Engineer: The target is UPF0102 protein SAMN05216518_1239, from Bacteroidota.

Target sequence: MAEHNRIGNEGEDAAVDYLVRLGYDILHRNWRFGHYELDIVAYDPDDKKVAVIEVKTRSTIDFGNPEDAVTEGKIRRIVSATDAYINEYDVDEDVRFDVMSVVKSSDSGWKICHIKDAFFPPLWE

Starting nanobody, numbered sequentially: QVQLQESGGGLVQAGGSLRLSCAASGSIGRIISYDWDRQAPGKQRELVATIDYDGNIMYADSVKGRFTISRDNAKNTVYLQMNSLKPEDTAVYYCNAEEFIAFFKFKEYWGQGTQVTVSS

This is the structural model for those sequences.
């Protein structure tokens, strides 16, 4: 397995551990829809929402254009995959789209930031 | 743009204490975390402590129980209280802020650093 794939998997595991410690119920990991994948789908019992969470294991990027077509395309894919997820599992809860920034800080430590409501789908807001 | 200015470094004997400050100024947007990092000569920069916008705190294992990160949002200032200092804590300490720009887009800001030297 390539080194960057191993580090990415460890970062996602760290994100899951973080969410579990906060009381989230992990519903699915790496859920697939066509060519798209949802990293983590979890239930937030405090907000009573299903959180669709994208994990970024390296978060340092110098300033970029918010209207970047690549970013919009990723959002559309996540929203489409989430719609399929909602229909497959009959999700009645409100859905929230989050990002988790996960950076390895040492051999055994991780810097984790959970960014709730990272975006809103155009159809819902 | 965000500018970060560290202060409070200096020379201290082992077992002593120092308090570092990091003042943020400029056009402050959605800051998701403040970090203290350190770098000793010839070593890689390492994360020491982080505090996120929800107040969640993480420490490197090497400083747990000795260092405390805190934040004063009214002053846009982050602190690092360093107690029971050891010679191996000798390093340049940097303040870092991470700003959420857009989905999958982040920006980091770094201070110029403040020297902490712990003598035996």
């Amino acid at each position: 397995m390539a080194e960057h794939n191993r580090i990415g998997n460890e970062g996602e595991d760290a994100a899951v551990d973080y969410l579990v410690r906060l009381g989230y119920d992990i519903l699915h990991r790496n859920w697939r829809f066509g060519h798209y994948e949802l990293d983590i789908v979890a239930y937030d019992p405090d907000d009573k929402k299903v959180a669709v969470i994208e994990v970024k294991t390296r978060s340092t990027i110098d300033f970029g254009n918010p209207e970047d077509a690549v970013t919009e395309g990723k959002i559309r894919r996540i929203v489409s995959a989430t719609d399929a997820y909602i229909n497959e599992y009959d999700v009645d809860e409100d859905v929230r789209f989050d990002v988790m920034s996960v950076v390895k800080s040492s051999d055994s430590g991780w810097k984790i930031c959970h960014i709730k409501d990272a975006f809103f789908p155009p159809l819902w807001e | 743009q965000v500018q970060l200015q560290e202060s409070g470094g200096g020379l201290v004997q082992a077992g002593g204490s120092l308090r570092l400050s990091c003042a943020a100024s400029g056009s402050i947007g959605r800051i998701i975390s403040y970090d203290w990092d350190r770098q000793a000569p010839g070593k890689q920069r390492e994360l020491v402590a982080t505090i996120d916008y929800d107040g969640n705190i993480m420490y490197a294992d090497s400083v747990k129980g000795r260092f405390t990160i805190s934040r004063d949002n009214a002053k846009n200032t982050v602190y690092l209280q360093m107690n029971s200092l050891k010679p191996e804590d000798t390093a340049v300490y940097y303040c870092n802020a991470e700003e959420f720009i857009a989905f999958f887009k982040f920006k980091e800001y770094w201070g110029q650093g403040t020297q902490v030297t712990v003598s035996s």

Analyst: All structures and outcomes here are computed predictions, untested by experiment.

Engineer: The first trial is Y53W+E108H. The binder's Tyr53, in CDR2, hydrogen-bonds to the target backbone at His114 and Lys116 and rests against Ile115. Its Glu108, in CDR3, has no consistent contact. Improvement or regression?

Analyst: A predicted regression, so the starting nanobody remains the parent sequence. The variant has no reliable placement on the target. Losing the tyrosine hydroxyl may cost those bonds, but either mutation could be responsible.

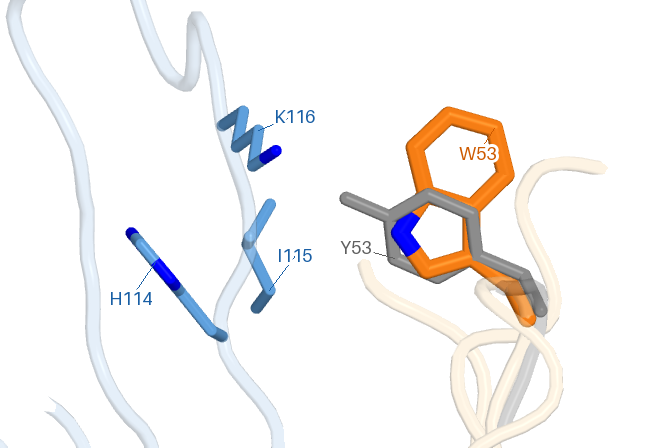
Y53W near target His114, Ile115 and Lys116, with the old side chain gray, the new one orange and target residues blue. Dashes in these pictures mark polar contacts in a single prediction; some don't hold up in repeat predictions, and the text doesn't count them.

Engineer: In CDR2, Met58 lies against the target's Trp110 and Lys111. Is M58Q bad news for binding?

Analyst: No, the prediction is good news, and M58Q is kept. Gln58 hydrogen-bonds to the backbone of target Ile112. An amide probably suits this strand's available backbone groups better than methionine does.

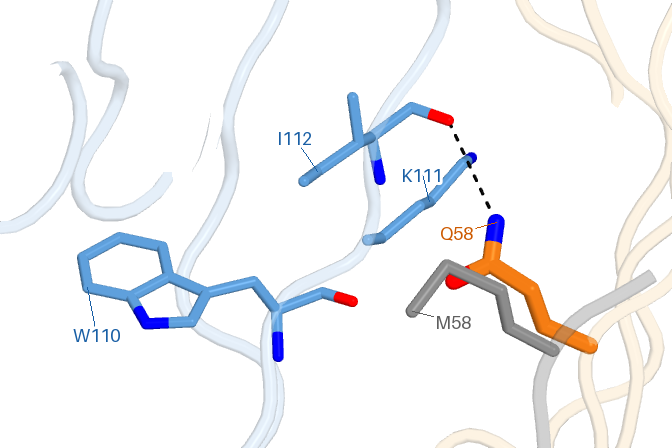
M58Q beside target Trp110, Lys111 and Ile112.

Engineer: Arg30, in CDR1, bonds to the target backbone at Lys116 and Asp117, while Lys105, in CDR3, forms a salt bridge with target Asp68. Will the target be bound less tightly after R30M+K105N?

Analyst: Yes, far less tightly in the prediction, and no dependable complex emerges. Methionine cannot replace arginine's hydrogen bonds, and asparagine lacks lysine's charge, so either loss may matter.

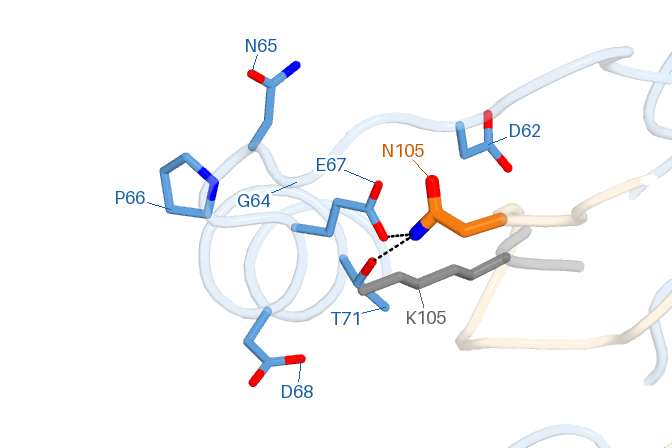
K105N near target Asn65, Pro66 and Asp68.

Engineer: I32L+K105E changes that same lysine along with CDR1's Ile32, which touches target Ile115. How is the thermodynamic favorability of binding affected?

Analyst: It is computed to fall sharply, with the binding geometry unresolved. Glutamate might be repelled by target Asp68, though the leucine's effect cannot be separated out.

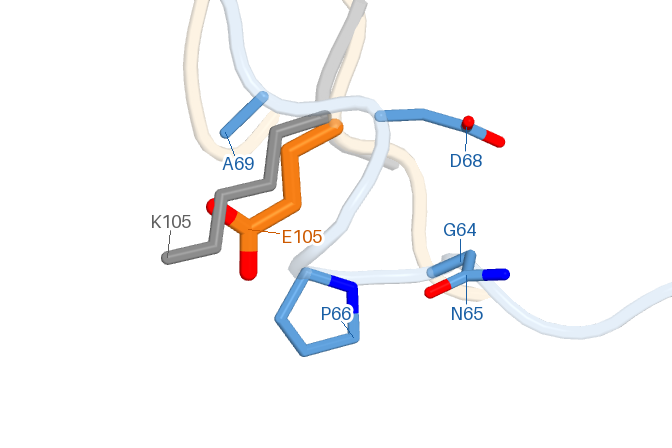
K105E near target Asn65, Asp68 and Ala69.

Engineer: Y53N+E99Q replaces the tyrosine contacting target His114 through Lys116, plus CDR3's Glu99, which has no lasting target contact. Where does it stand relative to the parent sequence?

Analyst: Far behind in predicted binding. With no trustworthy placement, contacts cannot explain it. The lost ring could matter, or Glu99 might support the shape of CDR3.

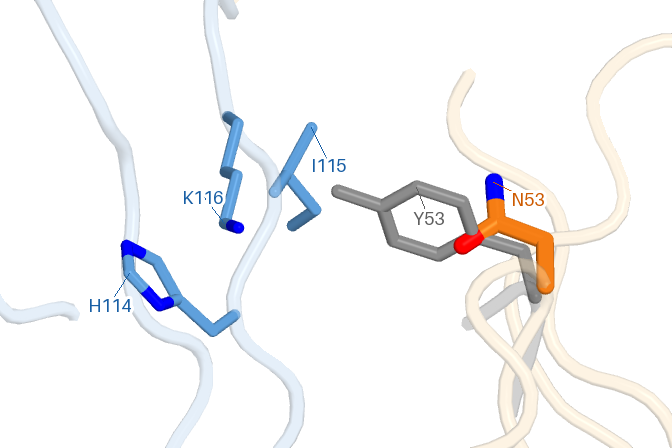
Y53N beside target His114, Ile115 and Lys116.

Engineer: The binder's Arg30 holds the target backbone at Lys116 and Asp117, and CDR3's Phe106 sits against target Ser101 and Ile115. True or false: R30K+F106W would favor binding.

Analyst: False; it is expected to disfavor binding strongly, and the complex is uncertain. Lysine keeps the charge but may miss arginine's bonding geometry, while tryptophan may be too bulky.

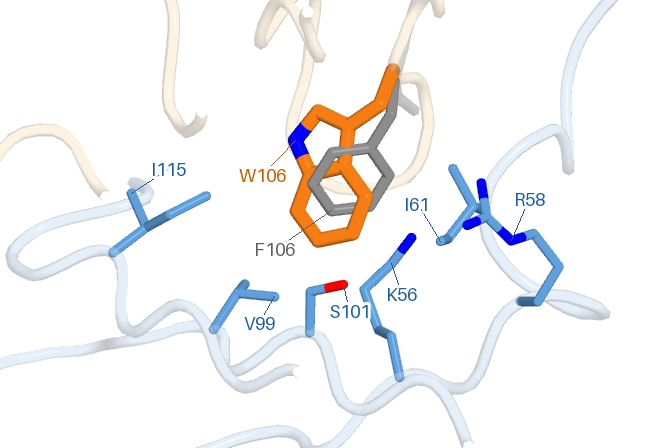
F106W near target Arg58, Ser101 and Ile115.

Engineer: R30Y+I32Y puts tyrosines in CDR1, replacing the arginine bonded to that target loop and the isoleucine against target Ile115. Does binding improve or regress?

Analyst: It is predicted to regress badly, so the parent sequence still carries only M58Q. No convincing bound arrangement appears. The rings may crowd this patch, or the missing arginine may be enough to explain it.

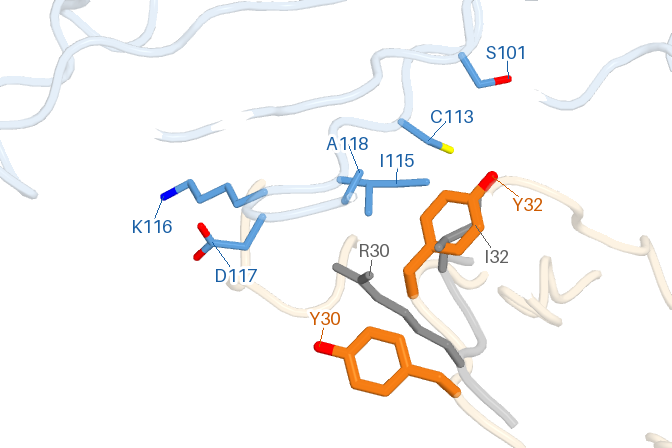
R30Y+I32Y near target Ile115, Lys116 and Asp117.

Engineer: In CDR2, Asp52 only grazes target Tyr18, on a helix, while its neighbor Tyr53 contacts target His114 through Lys116. Is D52N+Y53N bad news?

Analyst: No, it is good news for predicted binding, and both are kept. Asn52 hydrogen-bonds to the target's Tyr18 and Ile112 backbone, and Asn53 to its His114 backbone. The binder's Asn56 now leans on Tyr18 instead of bonding to it. Unlike aspartate, asparagine can donate a hydrogen bond, which may suit this strand. Since Y53N fares badly alongside E99Q, either E99Q does the harm there or Asn53 depends on Asn52.

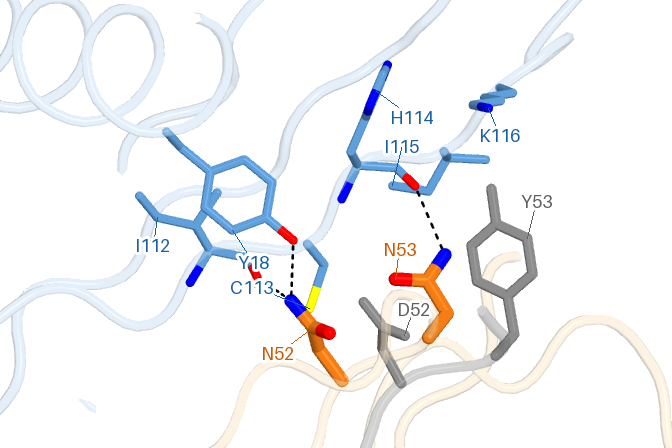
D52N+Y53N beside target Tyr18, Ile112 and His114.

Engineer: CDR3's Phe100 covers target Ile115 and Ala118. Will the target be held less tightly after F100R?

Analyst: Yes, much less tightly, as modelled, with no credible placement. This lone mutation probably forces a charge onto a hydrophobic patch that the phenyl ring suits.

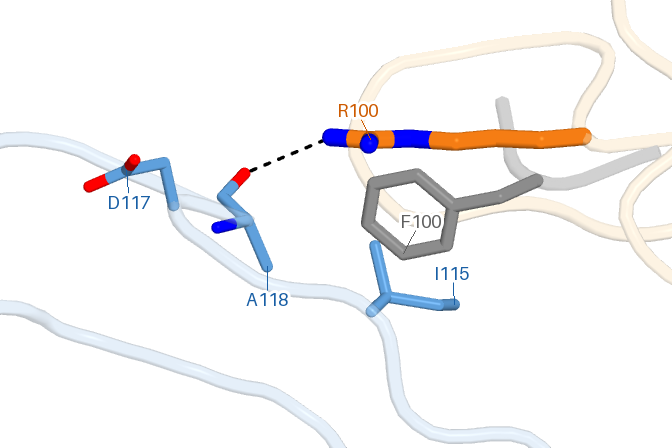
F100R near target Ile115, Asp117 and Ala118.

Engineer: CDR2's Asn56 rests on target Tyr18, and CDR3's Phe104 touches target Glu54, Val55, Lys56, Val70 and Val99. How does N56I+F104Y affect the favorability of binding?

Analyst: It goes up in the prediction, and both join the parent sequence. Ile56 stays against Tyr18, while Tyr104 lies against target Lys56 and Lys74. Isoleucine may be a better partner for an aromatic ring, and tyrosine may suit the polar surroundings of the lysines. Neither can be credited alone.

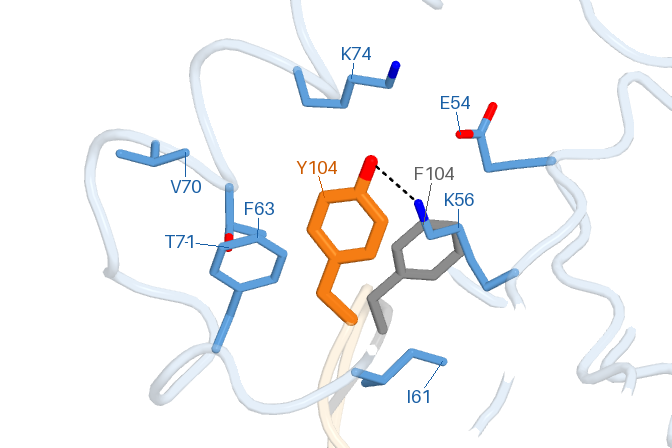
F104Y among target Glu54, Lys56, Val70 and Lys74.

Engineer: CDR3's Phe103 nestles among target Glu54, Thr71, Lys74, Ile75, Ile78, Val99 and Phe119. Where does F103W stand against the parent sequence?

Analyst: Behind it in predicted binding. Trp103 occupies the same pocket, gaining target Ala118 and losing Lys74. The larger ring presumably fits this mostly hydrophobic space less comfortably.

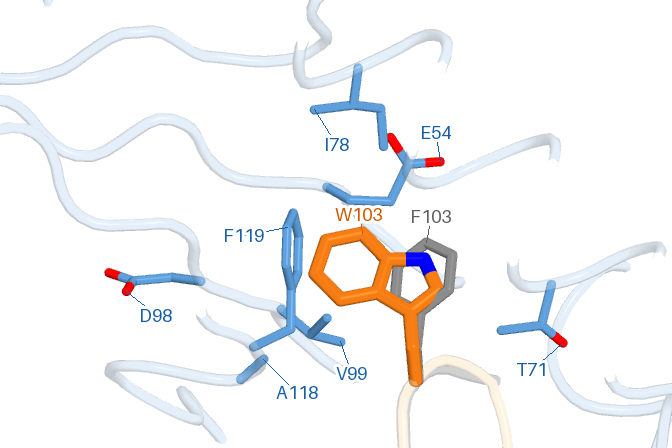
F103W among target Thr71, Ile78, Val99 and Phe119.

Engineer: The binder's Asn53 bonds to the backbone of target His114. True or false: N53H would favor binding.

Analyst: False; it is predicted to disfavor it, although His53 keeps that bond. Elsewhere, binder Asp54 loses its hydrogen bond to target Tyr18, binder Phe103 loses touch with target Lys74, and binder Glu108 meets target Phe63. The ring may shift how the nanobody sits.

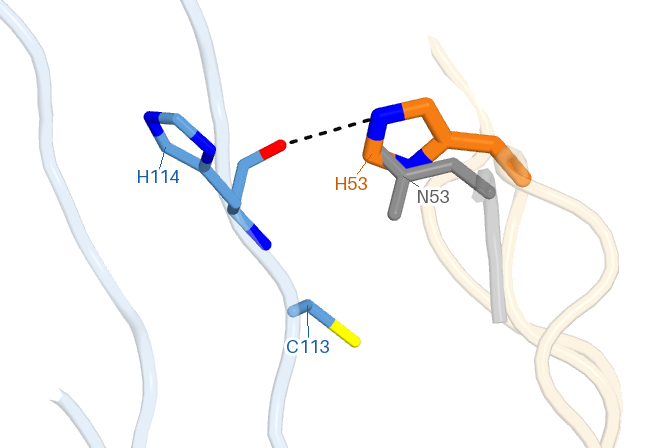
N53H beside target Cys113 and His114.

Engineer: N53T replaces the same asparagine, bonded to target His114. Is that an improvement or a regression?

Analyst: A regression in modelled binding. Thr53 only brushes His114, probably because its hydroxyl cannot reach as far as the amide.

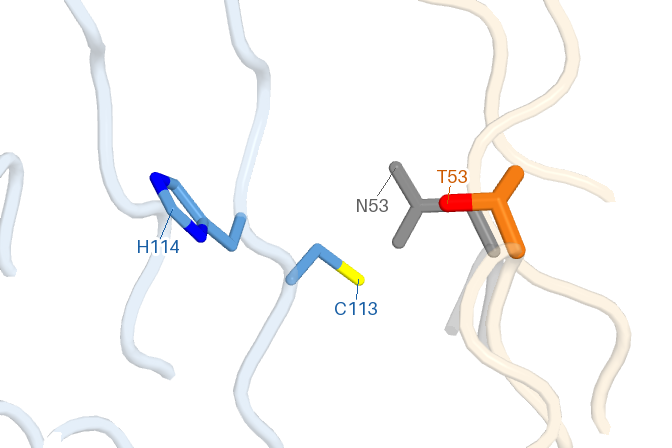
N53T beside target Cys113 and His114.

Engineer: The binder's Ile32 lies on target Cys113 and Ile115, and its Asn52 bonds to the target's Tyr18 and Ile112 backbone. Is I32M+N52S bad news?

Analyst: Yes, very bad news for predicted binding. Met32 retains the isoleucine's partners, but Ser52 makes only glancing contact with Tyr18 and Ile112. The lost hydrogen bonds are the likelier cause, though methionine may contribute.

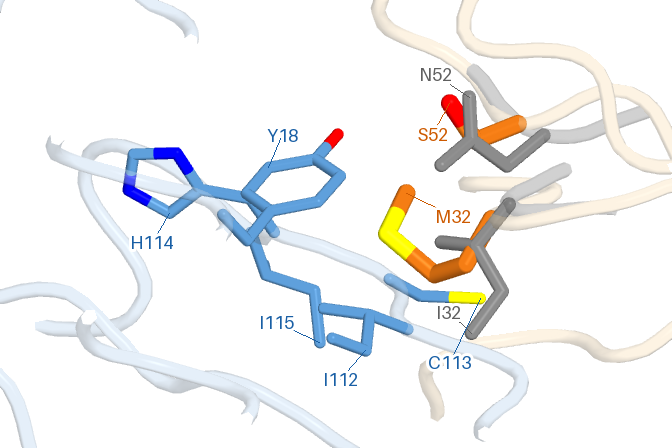
I32M+N52S near target Tyr18, Ile112, Cys113 and Ile115.

Engineer: In CDR1, Arg30 bonds to the target backbone at Lys116 and Asp117, and Ser33 to target Lys111. Will binding be less tight after R30N+S33N?

Analyst: Yes, it is expected to be. Those bonds disappear: Asn30 scarcely reaches target Ile115, and Asn33 rests on target Cys113. Binder Phe106 gains contact with target Arg58, which apparently does not compensate.

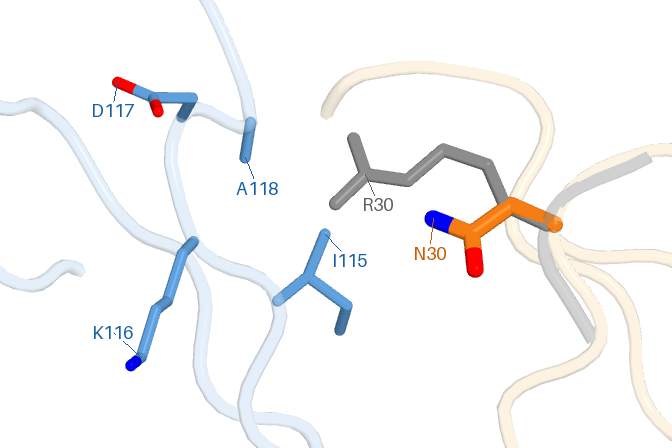
R30N near target Ile115, Lys116 and Asp117.

Engineer: Which design is best overall?

Analyst: The one carrying D52N+Y53N+N56I+M58Q+F104Y. It is predicted to bind far better than the starting nanobody, with moderate confidence in its interface.

Final sequence: QVQLQESGGGLVQAGGSLRLSCAASGSIGRIISYDWDRQAPGKQRELVATINNDGIIQYADSVKGRFTISRDNAKNTVYLQMNSLKPEDTAVYYCNAEEFIAFYKFKEYWGQGTQVTVSS

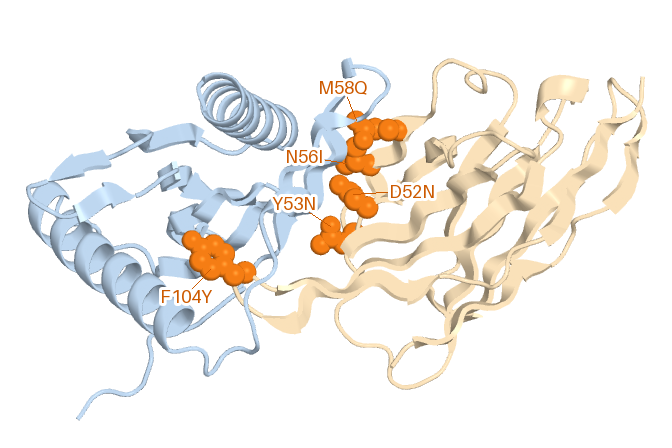
The whole final complex, with the target pale blue, the binder pale orange and side chains that differ from the start as orange spheres.

Engineer: What does this target want from a binder?

Analyst: The predictions favor CDR2 amides along the target strand. Asn52, Asn53 and Gln58 bond to its backbone at Ile112, His114 and, in the final model, Trp110. Target Tyr18 takes hydrogen bonds from binder Asn52 and Asp54, and nonpolar contact from Ile56.

In CDR3, they favor aromatics: Phe103 in the pocket by target Ile75, Ile78 and Phe119, Phe100 and Phe106 around target Ile115, and Tyr104 against target Lys56 and Lys74. In CDR1, they favor keeping Arg30 for backbone bonds, Ile32 for hydrophobic contact and Ser33 for bonding to target Lys111. Acidic binder residues add salt bridges, Asp35 with target Lys111, and Glu98 and Glu108 with target Arg58.

Single mutations argue against arginine at binder position 100, tryptophan at 103, and histidine or threonine at 53. Replacing Arg30, Ile32, Asn52 or Lys105 also looks risky, but that evidence comes only from paired mutations, and Lys105 has no steady contact in the final model.